Editing a minibinder against a DUF2911 domain-containing protein

The surface this binder covers on its target, a DUF2911 domain-containing protein, is built mostly from loops, where arginines and lysines lie among tryptophan, proline and other nonpolar side chains. The binder is a helical miniprotein of 76 residues that meets this surface mainly through helices 1 and 4.

Target sequence: MISFVTFGQTDKSKRPSPPDSVKVTTADGVTIAIHYSKPSLKGRQLGVDIAPVGKIWRMGANEATTFEVNKNVTIDGKALPAGKYSLYSIPGEQQSTIIFNKVWNQWGTKYDEGQDALRVEVSNTSTSTSQEQFTIMATPAGIVTFTWGEHAIPFQVKASKK

Starting binder: MKKFTKEDIDKLLDKLEEIVKKGGDPYPEMKKFAEESGAPEEIIKKFEELREKYGDDDFDPYDVEIYLLEVKKKLQ

Modelled complex:
């Protein structure tokens, strides 16, 4: 037992879907910061039992996945102002819709499409090995990749010219 | 007996969020809250199914969230 944990607090790392984060500064000067929780497949069928094709999915677990950029950017060529957003998706068979939403400080089940800032269609890719835990990665080139099972979804972040 | 609504599902989702934030096994509290809220027996039985599905003492709140969101989507 942790003797200094205040009453009612918990160690989030012990959740079935523990928290993780990504922070990178890209070659073109964008700081990308992402906080999320990592659900595991646990024998569930991706695209059917979990992250179902054609239905909204919160790209993580527990608290909303947050995505923050320190300057105006493009996401696969589409403008997104500097700021902090939540991430949601609508998985598809060949393409997925990635949703940047203006309300980020809540549980991930509280999606309100009326607060969408941007929707981007992204081509699905696949991996040769299965990723048991949902994982988000970002590179200095500005490529953000979401991987789960044998599926991956990448998009490109670039600083806006102005 | 009152018809179970999207707002009632949102209350169940809010309760699950509360339980996950404080830690521990969410099943006893979710079952109790759902029963006290007059949730249809179908929902309570689904929680029991999800608890036992994987042969694990750990109740995964993610499965409950998935189910409740699907129920909410089917309600008008």

Every structure and binding outcome here is a computed prediction, with no experimental measurement behind it. Each candidate is made by editing the best binder so far, the incumbent, and is judged against it.

1. Binder Lys22, in helix 1, grazes target Gly8 and Thr10. Binder Tyr62, in helix 4, nestles against target Pro39, Ile50, Arg58 and Ala61, hydrogen-bonding to Trp57 and the Gly60 backbone. Does Lys22Thr/Tyr62Lys improve the fit? Result: No, predicted binding worsens greatly, and no reliable pose emerges. Replacing an enclosed ring with a charge is a plausible cause, though either edit could contribute.

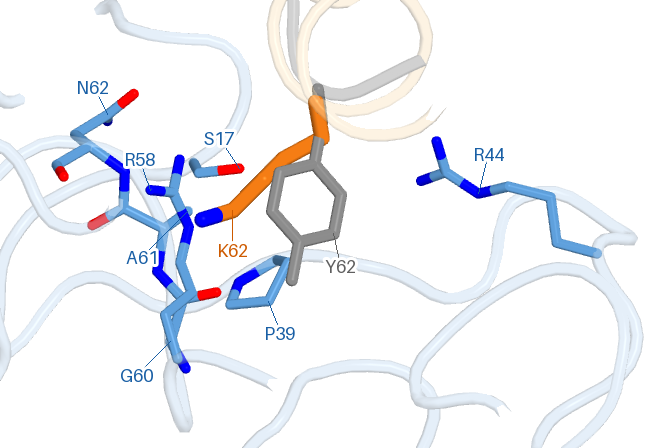
Tyr62Lys overlaid on the incumbent's pose, with the old side chain gray, the new one orange, and target residues including Pro39, Arg58 and Ala61 blue. Only one of the repeated predictions is pictured each time, with dashes for its possible hydrogen bonds; the text goes by what most predictions agree on, which may be fewer bonds.

2. Binder Val20, in helix 1, rests against target Arg15 and Trp107, while binder Tyr62 supplies both packing and hydrogen bonds. Would Val20Tyr/Tyr62Met strengthen the grip? Result: No, predicted binding stays roughly where it was, and the incumbent remains. Tyr20 keeps valine's partners, while Met62 retains only target Pro39 and Ile50. Binder Tyr54, Asp58 and Asp60 gain contacts with target Arg44, Lys42 and Ser17 respectively, though Asp60 loses its salt bridge to Arg44. Gains and losses may cancel.

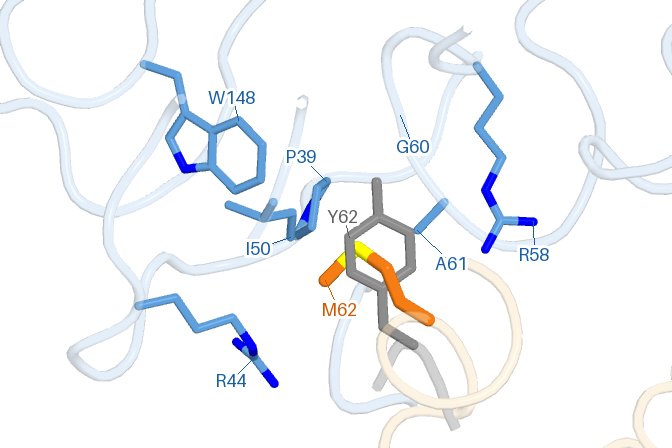
Tyr62Met, with target residues including Pro39, Ile50 and Arg58.

3. Binder Phe4 sits in a loop near the N-terminus, without lasting target contact. Can Phe4Met out-bind the incumbent? Result: Yes, it is predicted to, and the edit is carried forward. Met4 also stays off the target, while binder Asp58 gains a salt bridge to target Lys42. Any effect seems indirect.

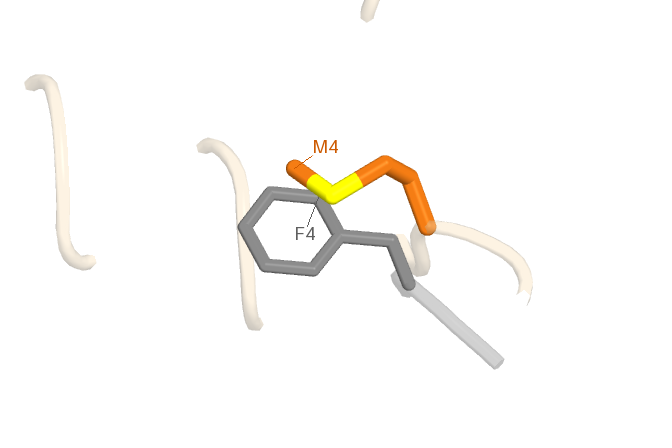
Phe4Met, with no target residue near enough to draw.

4. Binder Glu48, in helix 3, has no regular target partner, while Glu70, in helix 4, forms a salt bridge with target Lys55. What is the binding outcome of Glu48Lys/Glu70Arg? Result: A predicted improvement, and both edits are kept. Lys48 finds no partner, and Arg70 gives up the bridge and only brushes target Val48 and Asp49. Positive charge near Asp49 might help, but these contacts explain little, and neither edit can be credited alone.

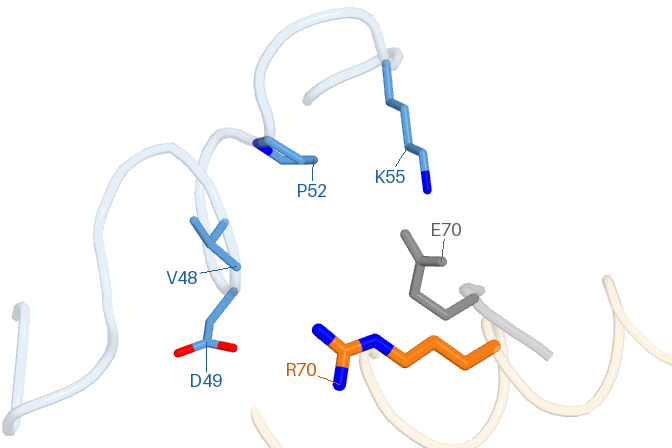
Glu70Arg, with target Val48, Asp49, Pro52 and Lys55.

5. Binder Lys53, in helix 3, just reaches target Arg44. Does Lys53Gln tend to improve or spoil binding? Result: It is predicted to spoil it badly, leaving the binder's placement uncertain. Removing a positive charge beside an arginine looks helpful on paper, and this faint contact does not explain the loss.

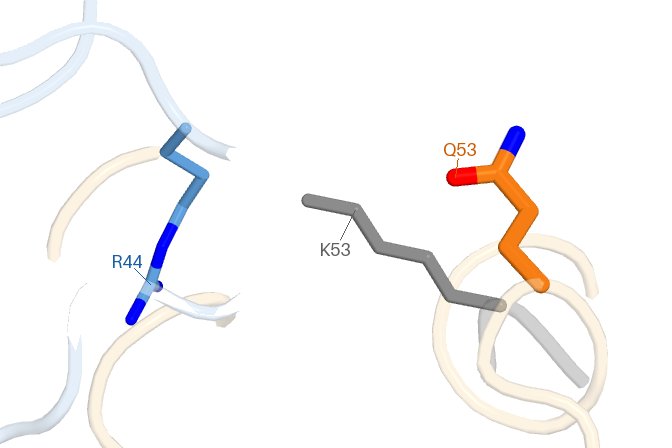
Lys53Gln, with target Arg44.

6. Binder Tyr62 now lies against target Pro39, Arg44, Ile50, Arg58, Ala61 and Trp148, with a hydrogen bond to Trp57. Claim: Tyr62Ile and the incumbent bind about equally. True or false? Result: False; the candidate is predicted to bind worse. Ile62 retains only target Pro39, Ile50 and Ala61. A short, branched side chain probably preserves some nonpolar contact while lacking the ring's reach and the hydroxyl's hydrogen bond.

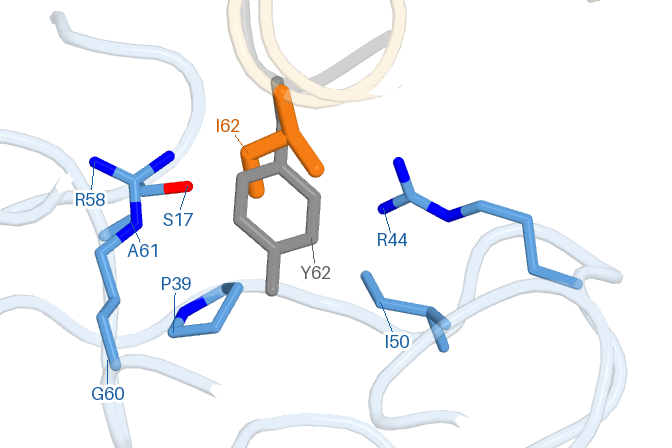
Tyr62Ile, with target residues including Pro39, Ile50 and Ala61.

7. Binder Asp60, in the loop before helix 4, touches target Pro16 and forms salt bridges with Lys42 and Arg44. Does Asp60Phe improve complementarity? Result: No, computed binding worsens sharply, with no dependable pose. Phenylalanine cannot pair with either positive charge, and its bulk probably suits this polar spot poorly.

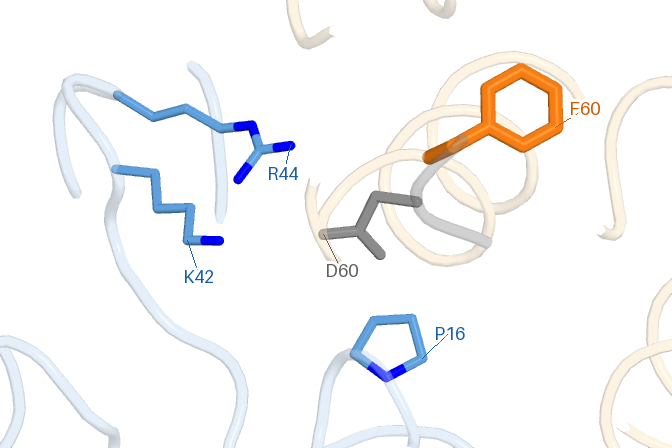
Asp60Phe, with target Pro16, Lys42 and Arg44.

8. Binder Lys22 makes only glancing contact with target Thr10. Would Lys22Gln tighten the binder's hold? Result: No, the predicted grip weakens. Gln22 still grazes Thr10. Elsewhere, binder Tyr54 gains a hydrogen bond to the backbone of target Lys42, and binder Asp60 loses its bridge to target Arg44. The charge at position 22 may matter, but its local contacts do not show why.

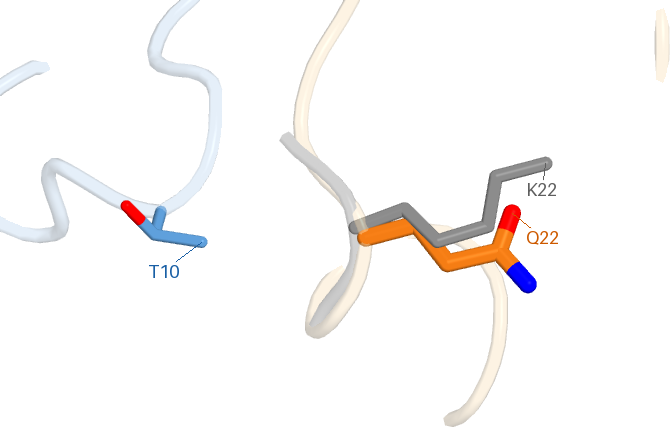
Lys22Gln, with target Thr10.

9. Binder Ile66, in helix 4, lightly contacts target Asp49 and Ile50. Can Ile66Lys out-bind the incumbent? Result: No, it falls far short in the prediction and cannot be placed with confidence. Although Asp49 offers a possible partner, putting a charge beside nonpolar Ile50 may cost more than that pairing could repay.

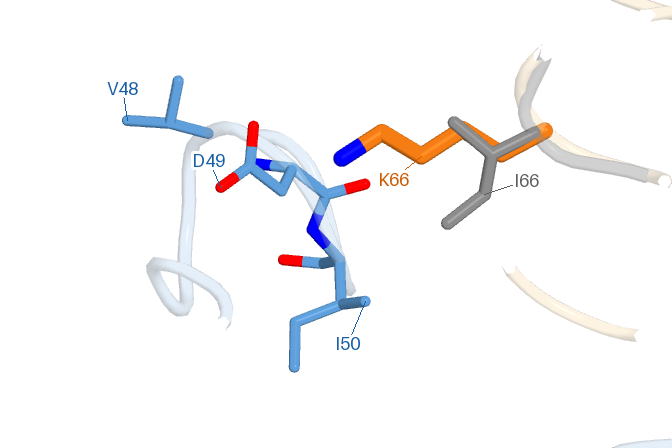
Ile66Lys overlaid on the incumbent's pose, with target Val48, Asp49 and Ile50.

10. Binder Val20 still sits against target Arg15 and Trp107. What does Val20Tyr alone do to binding? Result: A large predicted reduction, with no trustworthy pose. The ring may crowd this site, yet candidate 2 accommodates it alongside Met62 in an earlier background. Its cost therefore seems to depend on the rest of the binder.

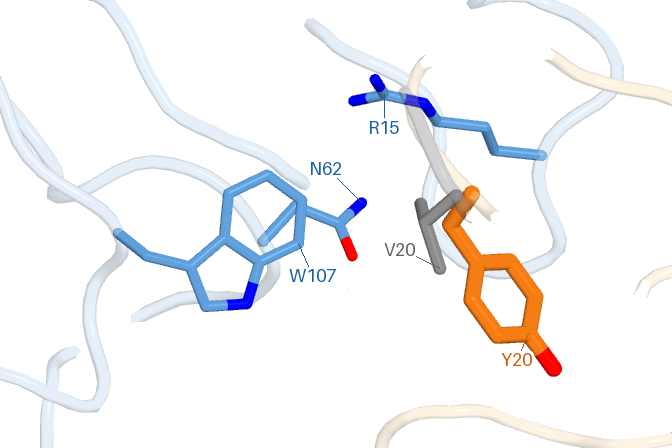
Val20Tyr overlaid on the incumbent's pose, with target Arg15, Asn62 and Trp107.

11. Binder Lys73, in helix 4, lies close to target Lys55. Is Lys73Asp likely to improve or spoil binding? Result: It is predicted to improve it, and the edit joins the incumbent. Asp73 forms a salt bridge with Lys55, while binder Lys53 now sits near the like charge of target Arg44. Turning repulsion into attraction at position 73 probably explains the gain.

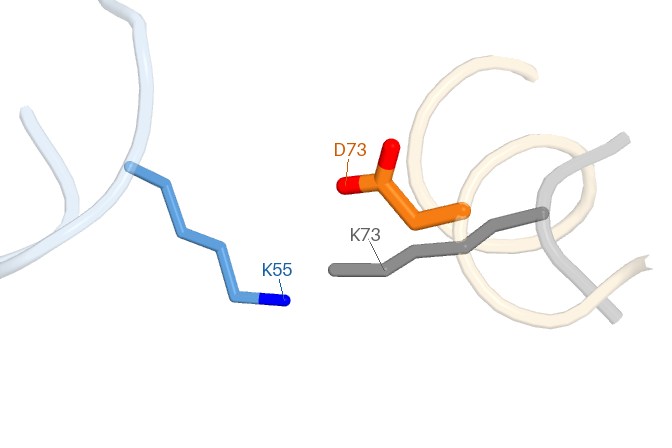
Lys73Asp, with target Lys55.

12. Binder Glu52, in helix 3, makes no sustained target contact. Claim: Glu52Lys binds about as well as the incumbent. True or false? Result: False; it is predicted to bind better and becomes the incumbent. Lys52 does not engage the target either, but nearby binder Tyr54 gains a hydrogen bond to target Arg44. The edit may help position the loop that follows helix 3.

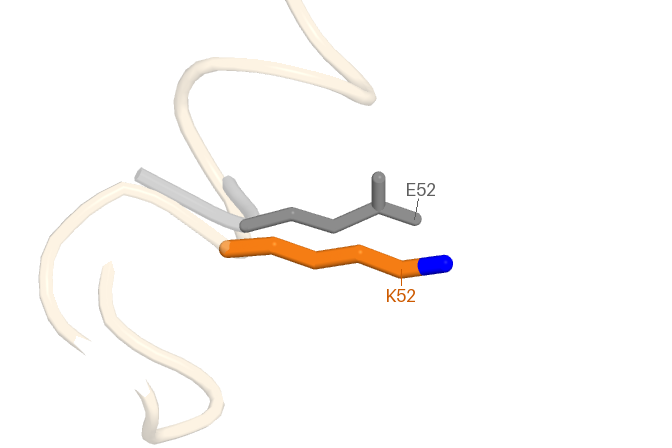
Glu52Lys, with no target residue near enough to draw.

13. Binder Leu69, in helix 4, skims target Thr109. Does Leu69Arg make the surfaces more complementary? Result: No, modelled binding becomes much worse, and no convincing pose is found. So light a contact says little about the cause. Leucine may support the binder's own packing, or arginine may be unwelcome facing an already positive surface.

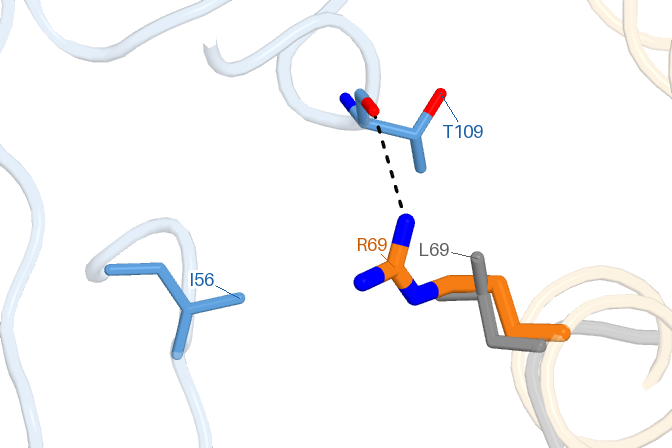
Leu69Arg, with target Ile56 and Thr109.

14. Binder Glu65, in helix 4, forms a salt bridge with target Arg58, hydrogen-bonds to Trp107 and leans on Thr109. Would Glu65Tyr strengthen the grip? Result: No, the predicted grip is far weaker, and the pose is uncertain. A bulky, neutral ring probably cannot replace a carboxylate that serves both an arginine and a tryptophan.

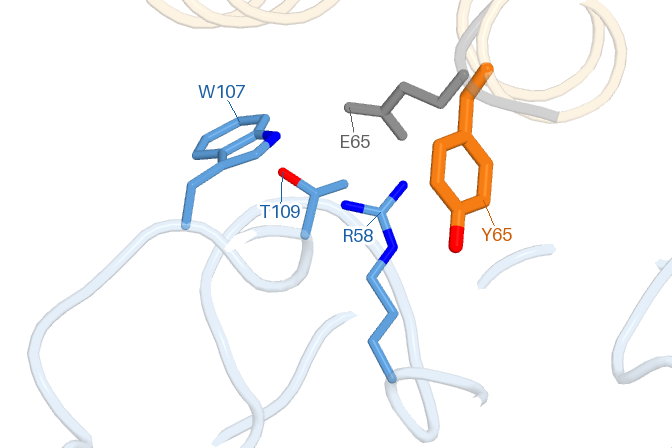
Glu65Tyr, with target Arg58, Trp107 and Thr109.

15. In helix 1, binder Glu17 and Val20 both lie against target Trp107. Glu17 also pairs with target Lys110, and Val20 touches target Arg15. Can Glu17Asp/Val20Ser out-bind the incumbent? Result: No, it is predicted to fall far short. Both new residues still touch Trp107, and Ser20 makes a backbone hydrogen bond with Arg15, but Asp17 lacks the salt bridge. Binder Tyr54, Asp60 and Tyr62 lose interactions with target Arg44, while binder Asp60 and Asp63 gain ones with target Ser17 and Lys42 respectively. The smaller side chains may shift the whole interface, though their effects cannot be separated.

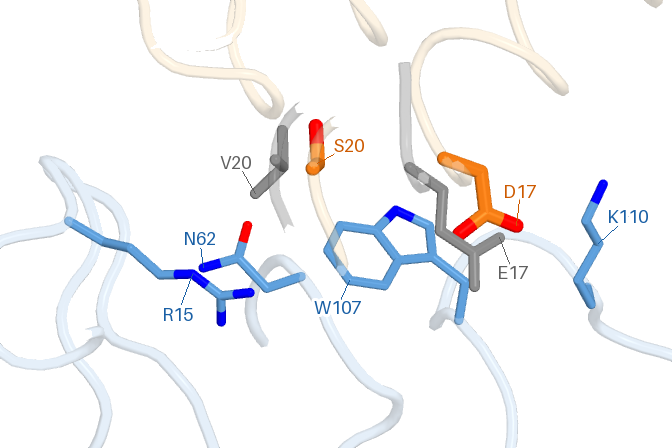
Glu17Asp/Val20Ser, with target Arg15, Asn62, Trp107 and Lys110.

16. Binder Lys22 now brushes target Gln9. What is the binding outcome of Lys22Arg? Result: No meaningful shift is predicted, so lysine stays. Arg22 lightly contacts target Gly8, Gln9 and Thr10. Taken with the loss for glutamine, this suggests that positive charge matters more here than exact shape.

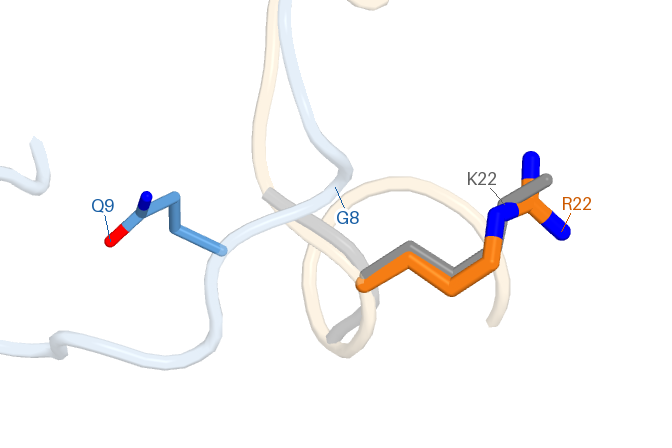
Lys22Arg, with target Gly8 and Gln9.

17. Binder Arg70 now hydrogen-bonds to the backbone of target Val48 and forms a salt bridge with Asp49. Does Arg70Glu tend to improve or spoil binding? Result: In the prediction it seems to do neither, and arginine stays. Glu70 has no lasting target contact, while binder Asp58 gains a bridge to target Lys42. That bridge may compensate, or the arginine's contacts may be worth less than they appear.

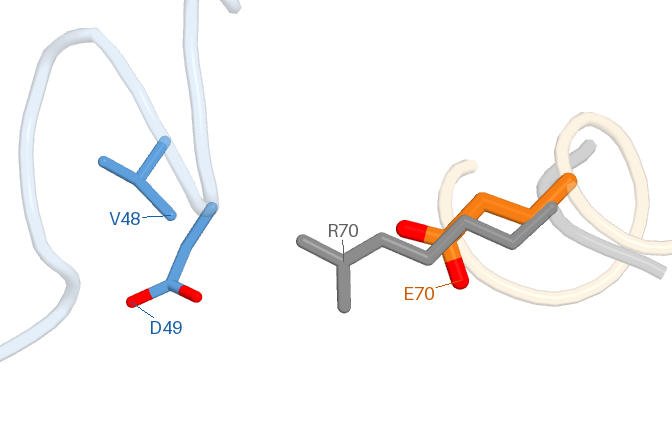
Arg70Glu, with target Val48 and Asp49.

The best design overall is candidate 12, which carries Phe4Met/Glu48Lys/Glu52Lys/Glu70Arg/Lys73Asp. It is predicted to bind far better than the starting binder, and its interface is modelled with confidence.

Final binder: MKKMTKEDIDKLLDKLEEIVKKGGDPYPEMKKFAEESGAPEEIIKKFKELRKKYGDDDFDPYDVEIYLLRVKDKLQ

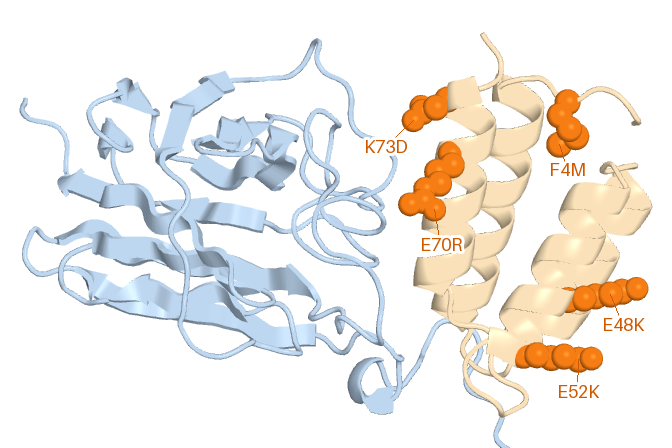
The whole final complex, with the target pale blue, the binder pale orange, and side chains that differ from the start as orange spheres.

What, then, does this target want? The predictions favor acidic binder residues facing its positive charges: Asp14 and Glu17 at target Lys110, Asp60 at target Lys42 and Arg44, Asp63 at target Arg44, Glu65 at target Arg58, and Asp73 at target Lys55. They favor tyrosine at binder position 62, combining broad packing around target Pro39, Ile50 and Trp148 with hydrogen bonds, and a compact nonpolar residue at position 20 against target Arg15 and Trp107. Tyr20 with Met62 is a tolerated alternative in the starting background.

At the binder's margins, the predictions favor keeping a positive residue at 22, lysine at 53, and nonpolar side chains at 66 and 69, while position 70 accepts either charge. Met4 and Lys52 help without steady target contact. The edits to avoid are aromatic rings in place of the acids at 60 and 65, positive charges at 66, 69 or 73, isoleucine and probably lysine at 62, and shrinking 17 and 20 together.